The target was an Lsr2 family DNA-binding protein from the Streptomyces griseus group.

Target sequence: MTTPPASSDRPADPTPVQTPPITVGALIAWAHAHTDRGIRRLGDQAHLALGQLRTHHHEEQELTKVAAEEAQLEERLAEVRARKAQLAPRRRTPARDYEPAAVRAWARENSIPVPAMGQIPAAVLTAWRERDAQGGAA

Starting minibinder sequence: SEEDEEEISLKEFKKVIWQVWGVFSEERAKKMIKFVEKKGVKKVNAKEAKRLMREFFKKFGKPPQAKYLEKKTDEKIREVIKKKRKQ

Modelled complex:
């Protein structure tokens, strides 16, 4: 007698055993195989409805995913455009190394004609820039 | 019959597989769709669809619902064909 001994702990008395929930696919397959025509028809109707719902759900999830990808690409494009703008050459007024009012005041003190408004003539600006060489000599 | 020779597009066939097979297994439905895509098929009729399903089951394994899936897929293809004729 080499069979294992019968367990003395009987299977638990028939307490309500919770079976695993039947899957939707298994339920539909069961209904399809049923001898009752009404149950088969219910299975067909459920299968059709669930297939349509799954298709709608999938399509909405794909749209959400594509929309998120679009948003990320737009953000990246904006970042790239900002960097391109920072690197692009810009037309701008040359930086001035002088204060126009100071040059005009100096010109008046030195009896050099200069317009009250507008651009300072190049000759006046040259003289002003060379003022240090002359004043330092003195 | 002439219905057996009428074709649906690959896009329509993939939608049928998704709707019918997907209720039982999303993974299997996706595998079948990729299998058909790799075949380079652009259109299928009901006869070709049945052949493709049986070839898929032979290669990747036959689920307990294989006969049911074949039947429902065939029915859905014929519905698609019938709706196209009414338009």
């Amino acid at each position: 007698m080499t069979t294992p001994p019968a367990s003395s702990d009987r299977p638990a008395d028939p307490t309500p055993v919770q079976t695993p929930p039947i899957t939707v696919g298994a339920l539909i397959a069961w209904a399809h195989a049923h001898t009752d025509r009404g149950i088969r028809r219910l299975g067909d109707q459920a299968h059709l409805a669930l297939g349509q719902l799954r298709t709608h759900h999938h399509e909405e999830q794909e749209l959400t995913k594509v929309a998120a990808e679009e948003a990320q690409l737009e953000e990246r494009l904006a970042e790239v455009r900002a960097r391109k703008a920072q690197l692009a050459p810009r037309r701008r007024t040359p930086a001035r190394d002088y204060e126009p009012a100071a040059v005009r005041a100096w010109a008046r003190e030195n009896s050099i004609p200069v317009p009250a408004m507008g651009q300072i003539p190049a000759a006046v600006l040259t003289a002003w820039r060379e003022r240090d060489a002359q004043g330092g000599a003195a | 019959s002439e219905e057996d020779e009428e074709e649906i597009s690959l896009k329509e066939f993939k939608k049928v597989i998704w709707q019918v097979w997907g209720v039982f297994s999303e993974e299997r439905a996706k595998k079948m769709i990729k299998f058909v895509e790799k075949k380079g098929v652009k259109k299928v009729n009901a006869k070709e669809a049945k052949r493709l399903m049986r070839e898929f089951f032979k290669k990747f394994g036959k689920p307990p619902q294989a006969k049911y899936l074949e039947k429902k897929t065939d029915e859905k293809i014929r519905e698609v064909i019938k709706k196209k004729r009414k338009q």

All structures and outcomes described here were model predictions, not experimental results.

## Candidate 1: K76Q

In predicted binding, K76Q was neither a gain nor a loss relative to the starting design, which remained the current lead. That design could not be placed reliably on the target. The new glutamine, in binder helix 4, only grazed target L48.

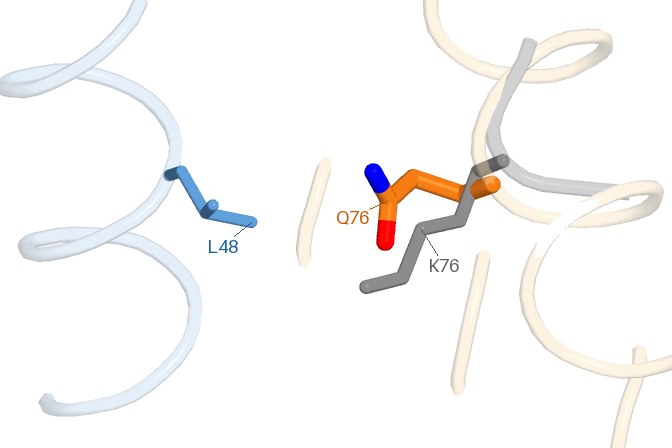
K76Q near target L48, with the old side chain in gray, the new one in orange and the target residue in blue. Only one of the repeated predictions is pictured each time, with dashes for its possible hydrogen bonds; the text goes by what most predictions agree on, which may be fewer bonds.

## Candidate 2: W18Y+V20M

With W18Y+V20M in helix 1, the binder was predicted to bind better, and this candidate became the current lead. A defined interface emerged. Binder Y18 lay against target R54 and H58 and hydrogen-bonded to R54, including through the backbone. Binder M20 rested on target H47 and formed a backbone hydrogen bond to it. Tyrosine's ring and hydroxyl may have suited these broad, polar side chains, but neither swap was tested alone.

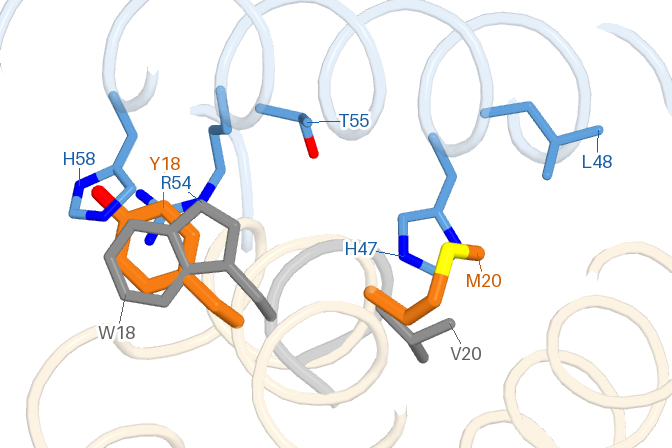
W18Y+V20M with target H47, L48, R54, T55 and H58.

## Candidate 3: Q19Y

The Q19Y variant was computed to bind less strongly than the current lead. In binder helix 1, Q19 had touched target G51, and tyrosine reached T55 as well. However, binder K15 lost its contact with target T55, and binder E26 lost its salt bridge to target R54. The rigid ring may have gained its place at the expense of nearby interactions.

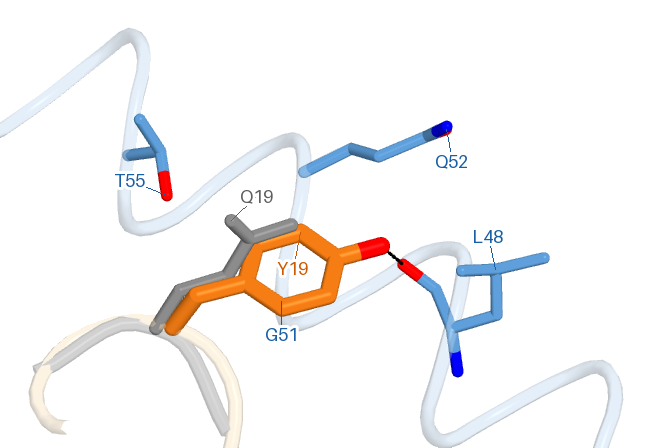
Q19Y with target L48, G51, Q52 and T55.

## Candidate 4: K15N+G22E

The K15N+G22E form gripped the target less tightly in the model. Binder K15 had contacted target T55 and paired with E59, while binder G22, also in helix 1, had skimmed target R54. After the swaps, no dependable binding arrangement was found. Removing the positive charge or crowding the glycine site could each have been responsible.

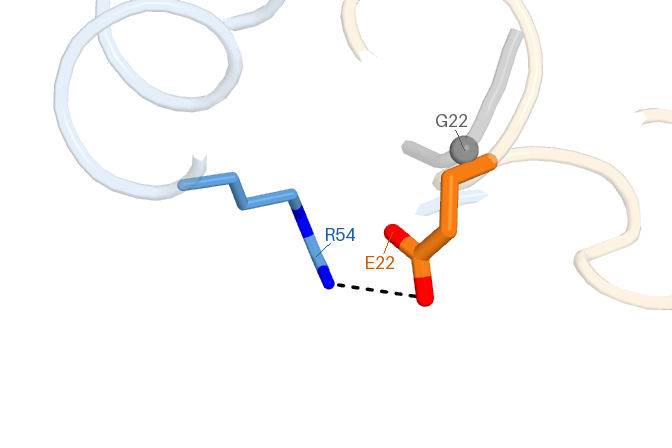
The G22E swap beside target R54.

## Candidate 5: Q65M

For modelled binding, Q65M was an improvement over the current lead and was carried forward with W18Y+V20M. This binder loop residue lay against target A29 both before and after the swap, while binder K15 lost its packing on target T55. Methionine plausibly made a better nonpolar partner for alanine, although the contacts alone did not explain the gain.

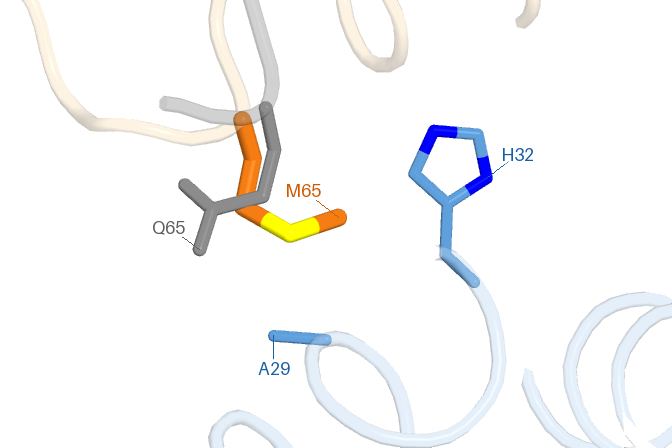
Q65M with target A29 and H32.

## Candidate 6: Y18I+E26L

With Y18I+E26L in place, the binder was expected to bind far worse than the current lead. Binder Y18 had covered target R54 and H58, with a backbone hydrogen bond to R54, and E26 in binder helix 2 had formed a salt bridge to the same arginine. The variant could not be positioned with confidence. Aliphatic side chains were probably poor partners for this polar patch, though their separate effects were unknown.

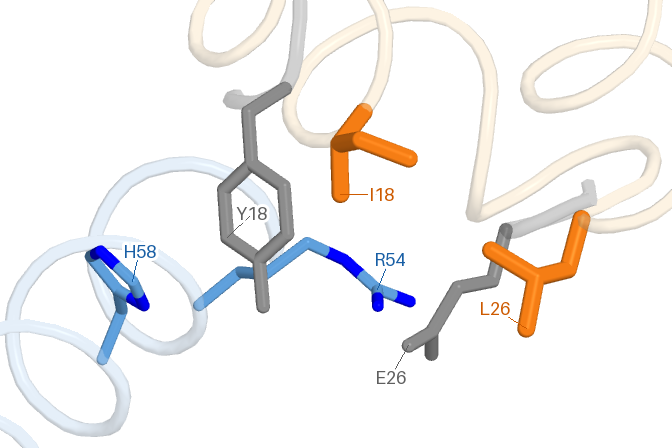
Y18I+E26L with target R54 and H58.

## Candidate 7: Y18Q+M65Y

The Y18Q+M65Y variant was predicted to bind much less strongly than the current lead. Binder Q18 only brushed target R54 and H58 and lacked the earlier backbone hydrogen bond, while binder Y65 scarcely met target A29. A new contact between binder Q19 and target Q52 apparently did not make up for loosening both sites.

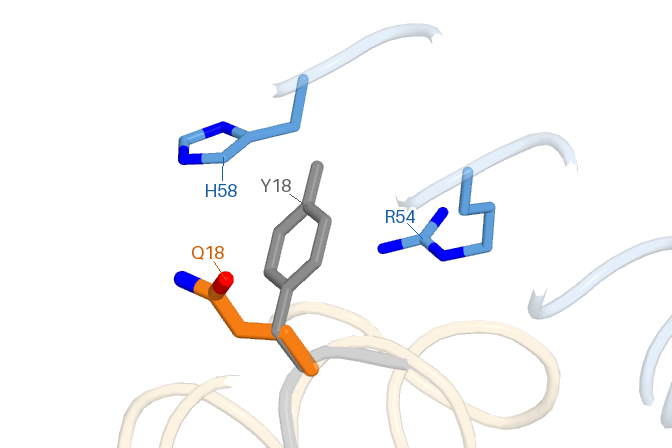
The Y18Q swap beside target R54 and H58.

## Candidate 8: K15Q+V23T

The K15Q+V23T form had a weaker computed grip than the current lead. Binder Q15 lost the salt bridge to target E59 and found no lasting partner. In helix 1, binder V23 had nestled against target H47, L50 and R54, whereas threonine made only glancing contacts there and nearby. Either the lost charge or a hydroxyl in a partly nonpolar site could have contributed.

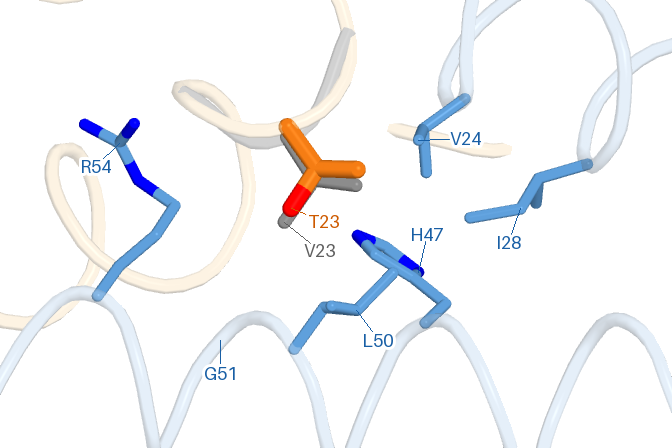
The V23T swap among target V24, I28, H47, L50, G51 and R54.

## Candidate 9: E26D+K72D

In predicted binding, E26D+K72D was a step backward from the current lead. Binder D26 kept the salt bridge to target R54. In helix 4, binder K72 had paired with target D44, but D72 put a negative charge beside that acid. Repulsion was a likely cause, though it was not isolated. The decline came despite a hydrogen bond from D72 to target H47 and added packing of binder M20 on target H47 and L48.

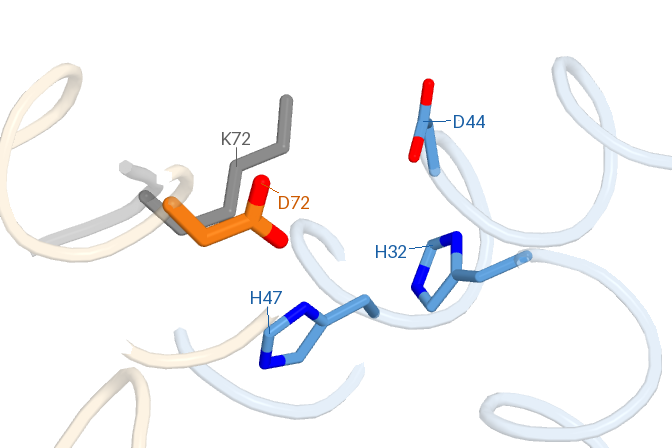
The K72D swap with target H32, D44 and H47.

## Candidate 10: V23P+M65P

Carrying V23P+M65P, the binder was modelled as binding worse than the current lead. Binder P23 retained contact with target H47, L50 and R54 and added a hydrogen bond between its backbone and that of target G25. Binder P65, however, hardly reached target A29. That loss, or proline's restriction of the backbone at either site, may have outweighed the new bond.

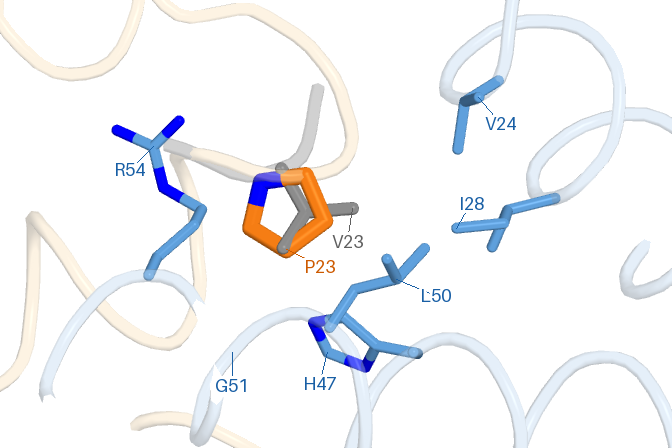
The V23P swap among target V24, I28, H47, L50, G51 and R54.

## Candidate 11: M65N

The M65N variant was expected to bind less strongly than the current lead. Methionine had rested on target A29, but the shorter, polar asparagine held no persistent contact. Although binder K15 and M20 gained packing on target T55 and L48, respectively, the result suggested that nonpolar reach from the loop mattered.

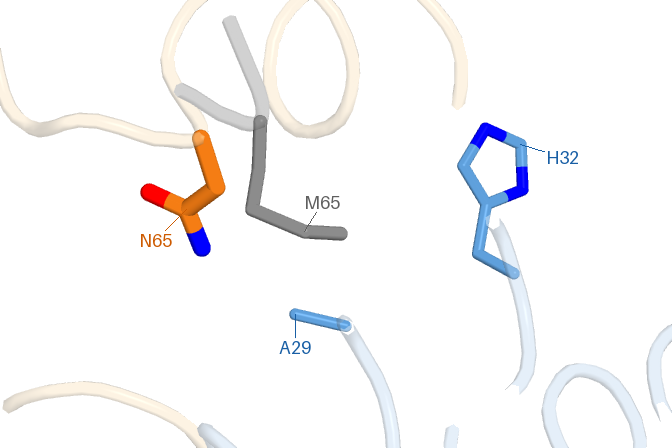
M65N with target A29 and H32.

## Candidate 12: K15R+Q19M

The K15R+Q19M form was predicted to grip the target more tightly and became the current lead. Binder R15 kept the salt bridge to target E59 and added packing on T55. Binder M19 extended its coverage from target G51 to Q52 and T55. Meanwhile, binder Y18 gained target T55 but gave up its packing and backbone hydrogen bond with R54. Long, flexible side chains seemed to fit this helical surface, though neither swap could be credited separately.

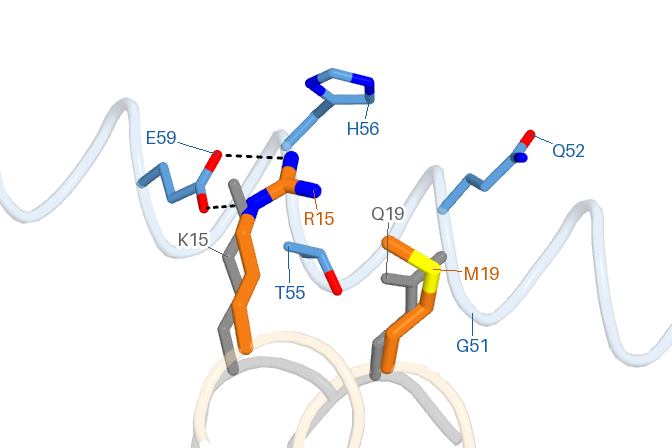
K15R+Q19M with target G51, Q52, T55, H56 and E59.

## Candidate 13: E26L+M65R

For computed binding, E26L+M65R was a large step backward from the current lead. Binder L26 could not form the salt bridge to target R54 and only grazed it. Binder M65 had by now been contacting both target A29 and H32, whereas arginine kept only A29. Both the missing charge pair and the reduced loop packing were plausible causes.

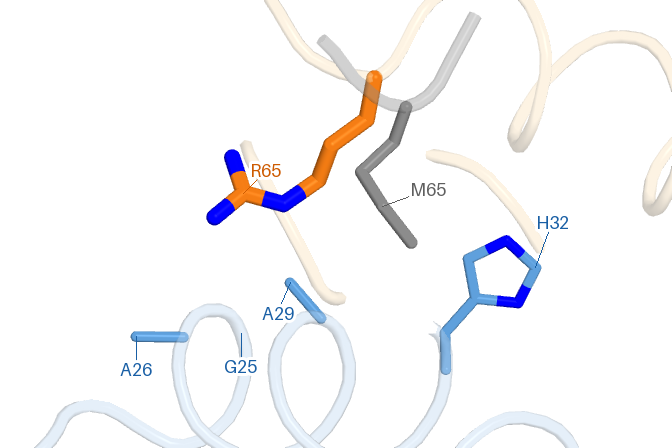
The M65R swap with target G25, A26, A29 and H32.

## Candidate 14: M20Q

With M20Q in place, the binder was predicted to bind far worse than the current lead. Glutamine preserved the backbone hydrogen bond to target H47 and even packed against it, so local contacts did not explain the drop. Elsewhere, binder M65 lost target A29 and H32, while binder F24 picked up A29. Methionine at position 20 may therefore have helped hold the wider interface in position.

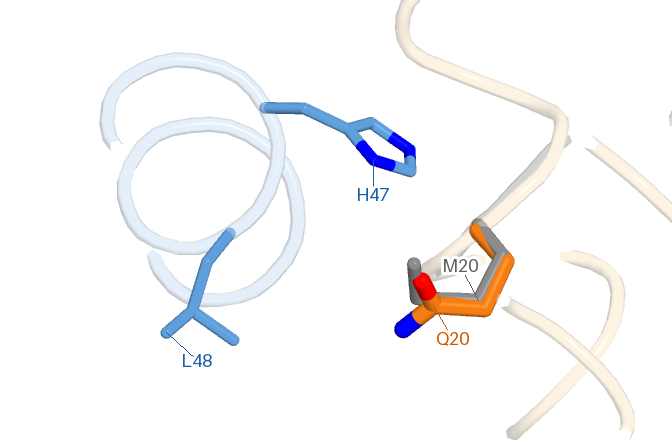
M20Q with target H47 and L48.

## Candidate 15: F24M+E26W

The F24M+E26W variant bound much less strongly than the current lead in the model. In helix 1, binder M24 kept phenylalanine's contacts with target G25 and I28 but lost H47. Binder W26 lay on target R54 and H58 without a salt bridge. Binder Y68 gained target I28, but binder Y18 lost target T55 and H58, and binder M19 also lost T55. The bulky tryptophan may have displaced useful packing, although its effect was not isolated.

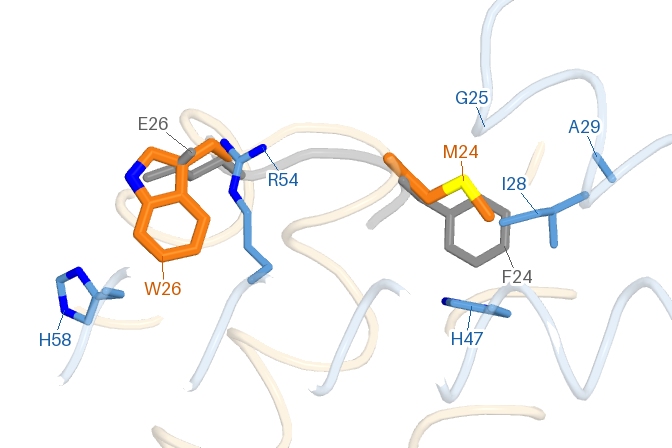
F24M+E26W with target G25, I28, A29, H47, R54 and H58.

## Candidate 16: F24Q+E26Y

The F24Q+E26Y form had a far weaker predicted grip than the current lead, and no reliable placement on the target emerged. The swaps removed both the binder's aromatic ring against target G25, I28 and H47 and its acidic partner for target R54. Either loss could have unsettled the interface.

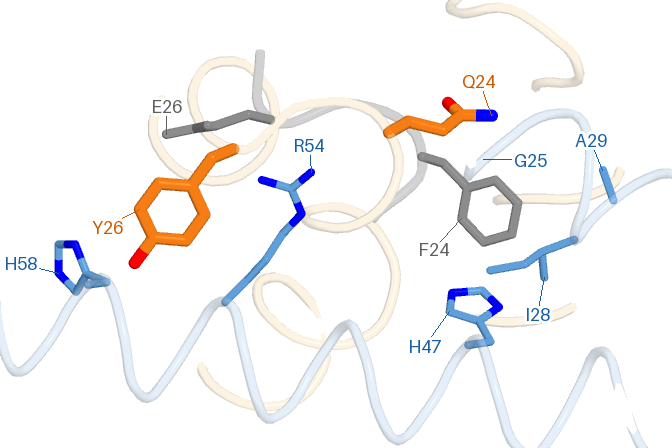
F24Q+E26Y with target G25, I28, A29, H47, R54 and H58.

## Final design and target preferences

The best design was candidate 12, which carried K15R+W18Y+Q19M+V20M+Q65M. It was predicted to bind far better than the starting design, and its interface was modelled with confidence.

Final sequence: SEEDEEEISLKEFKRVIYMMWGVFSEERAKKMIKFVEKKGVKKVNAKEAKRLMREFFKKFGKPPMAKYLEKKTDEKIREVIKKKRKQ

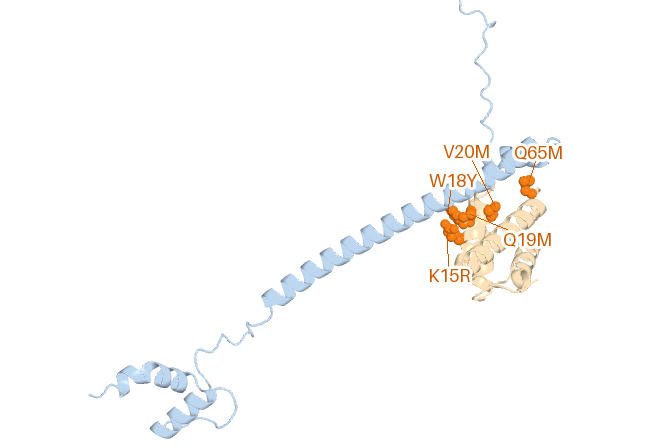
The final complex, with the target in pale blue, the binder in pale orange and side chains that differ from the start as orange spheres.

The predictions favored a binder that packed helix 1 against the target's helices, with complementary charges around it. Binder R15 paired with target E59, binder E26 with target R54, and binder K72 with target D44. The preferred packing residues were tyrosine at binder position 18 against target T55 and H58, flexible methionine at 19 over G51, Q52 and T55, compact valine at 23 against H47 and L50, and phenylalanine at 24 against G25, I28 and H47. Binder G22 made a backbone hydrogen bond to target R54. Binder Y68, which was never varied, lay on target H32 and H47 and hydrogen-bonded to D44 and H47.

Single swaps gave the clearest guidance: the predictions favored methionine at binder positions 20 and 65 over the polar amides tried there, and disfavored tyrosine at 19. Paired swaps argued, less specifically, against removing the charge at 15 or 26, reversing it at 72, replacing the aromatic rings at 18 or 24, or introducing glutamate at 22, threonine or proline at 23, or tyrosine, proline or arginine at 65.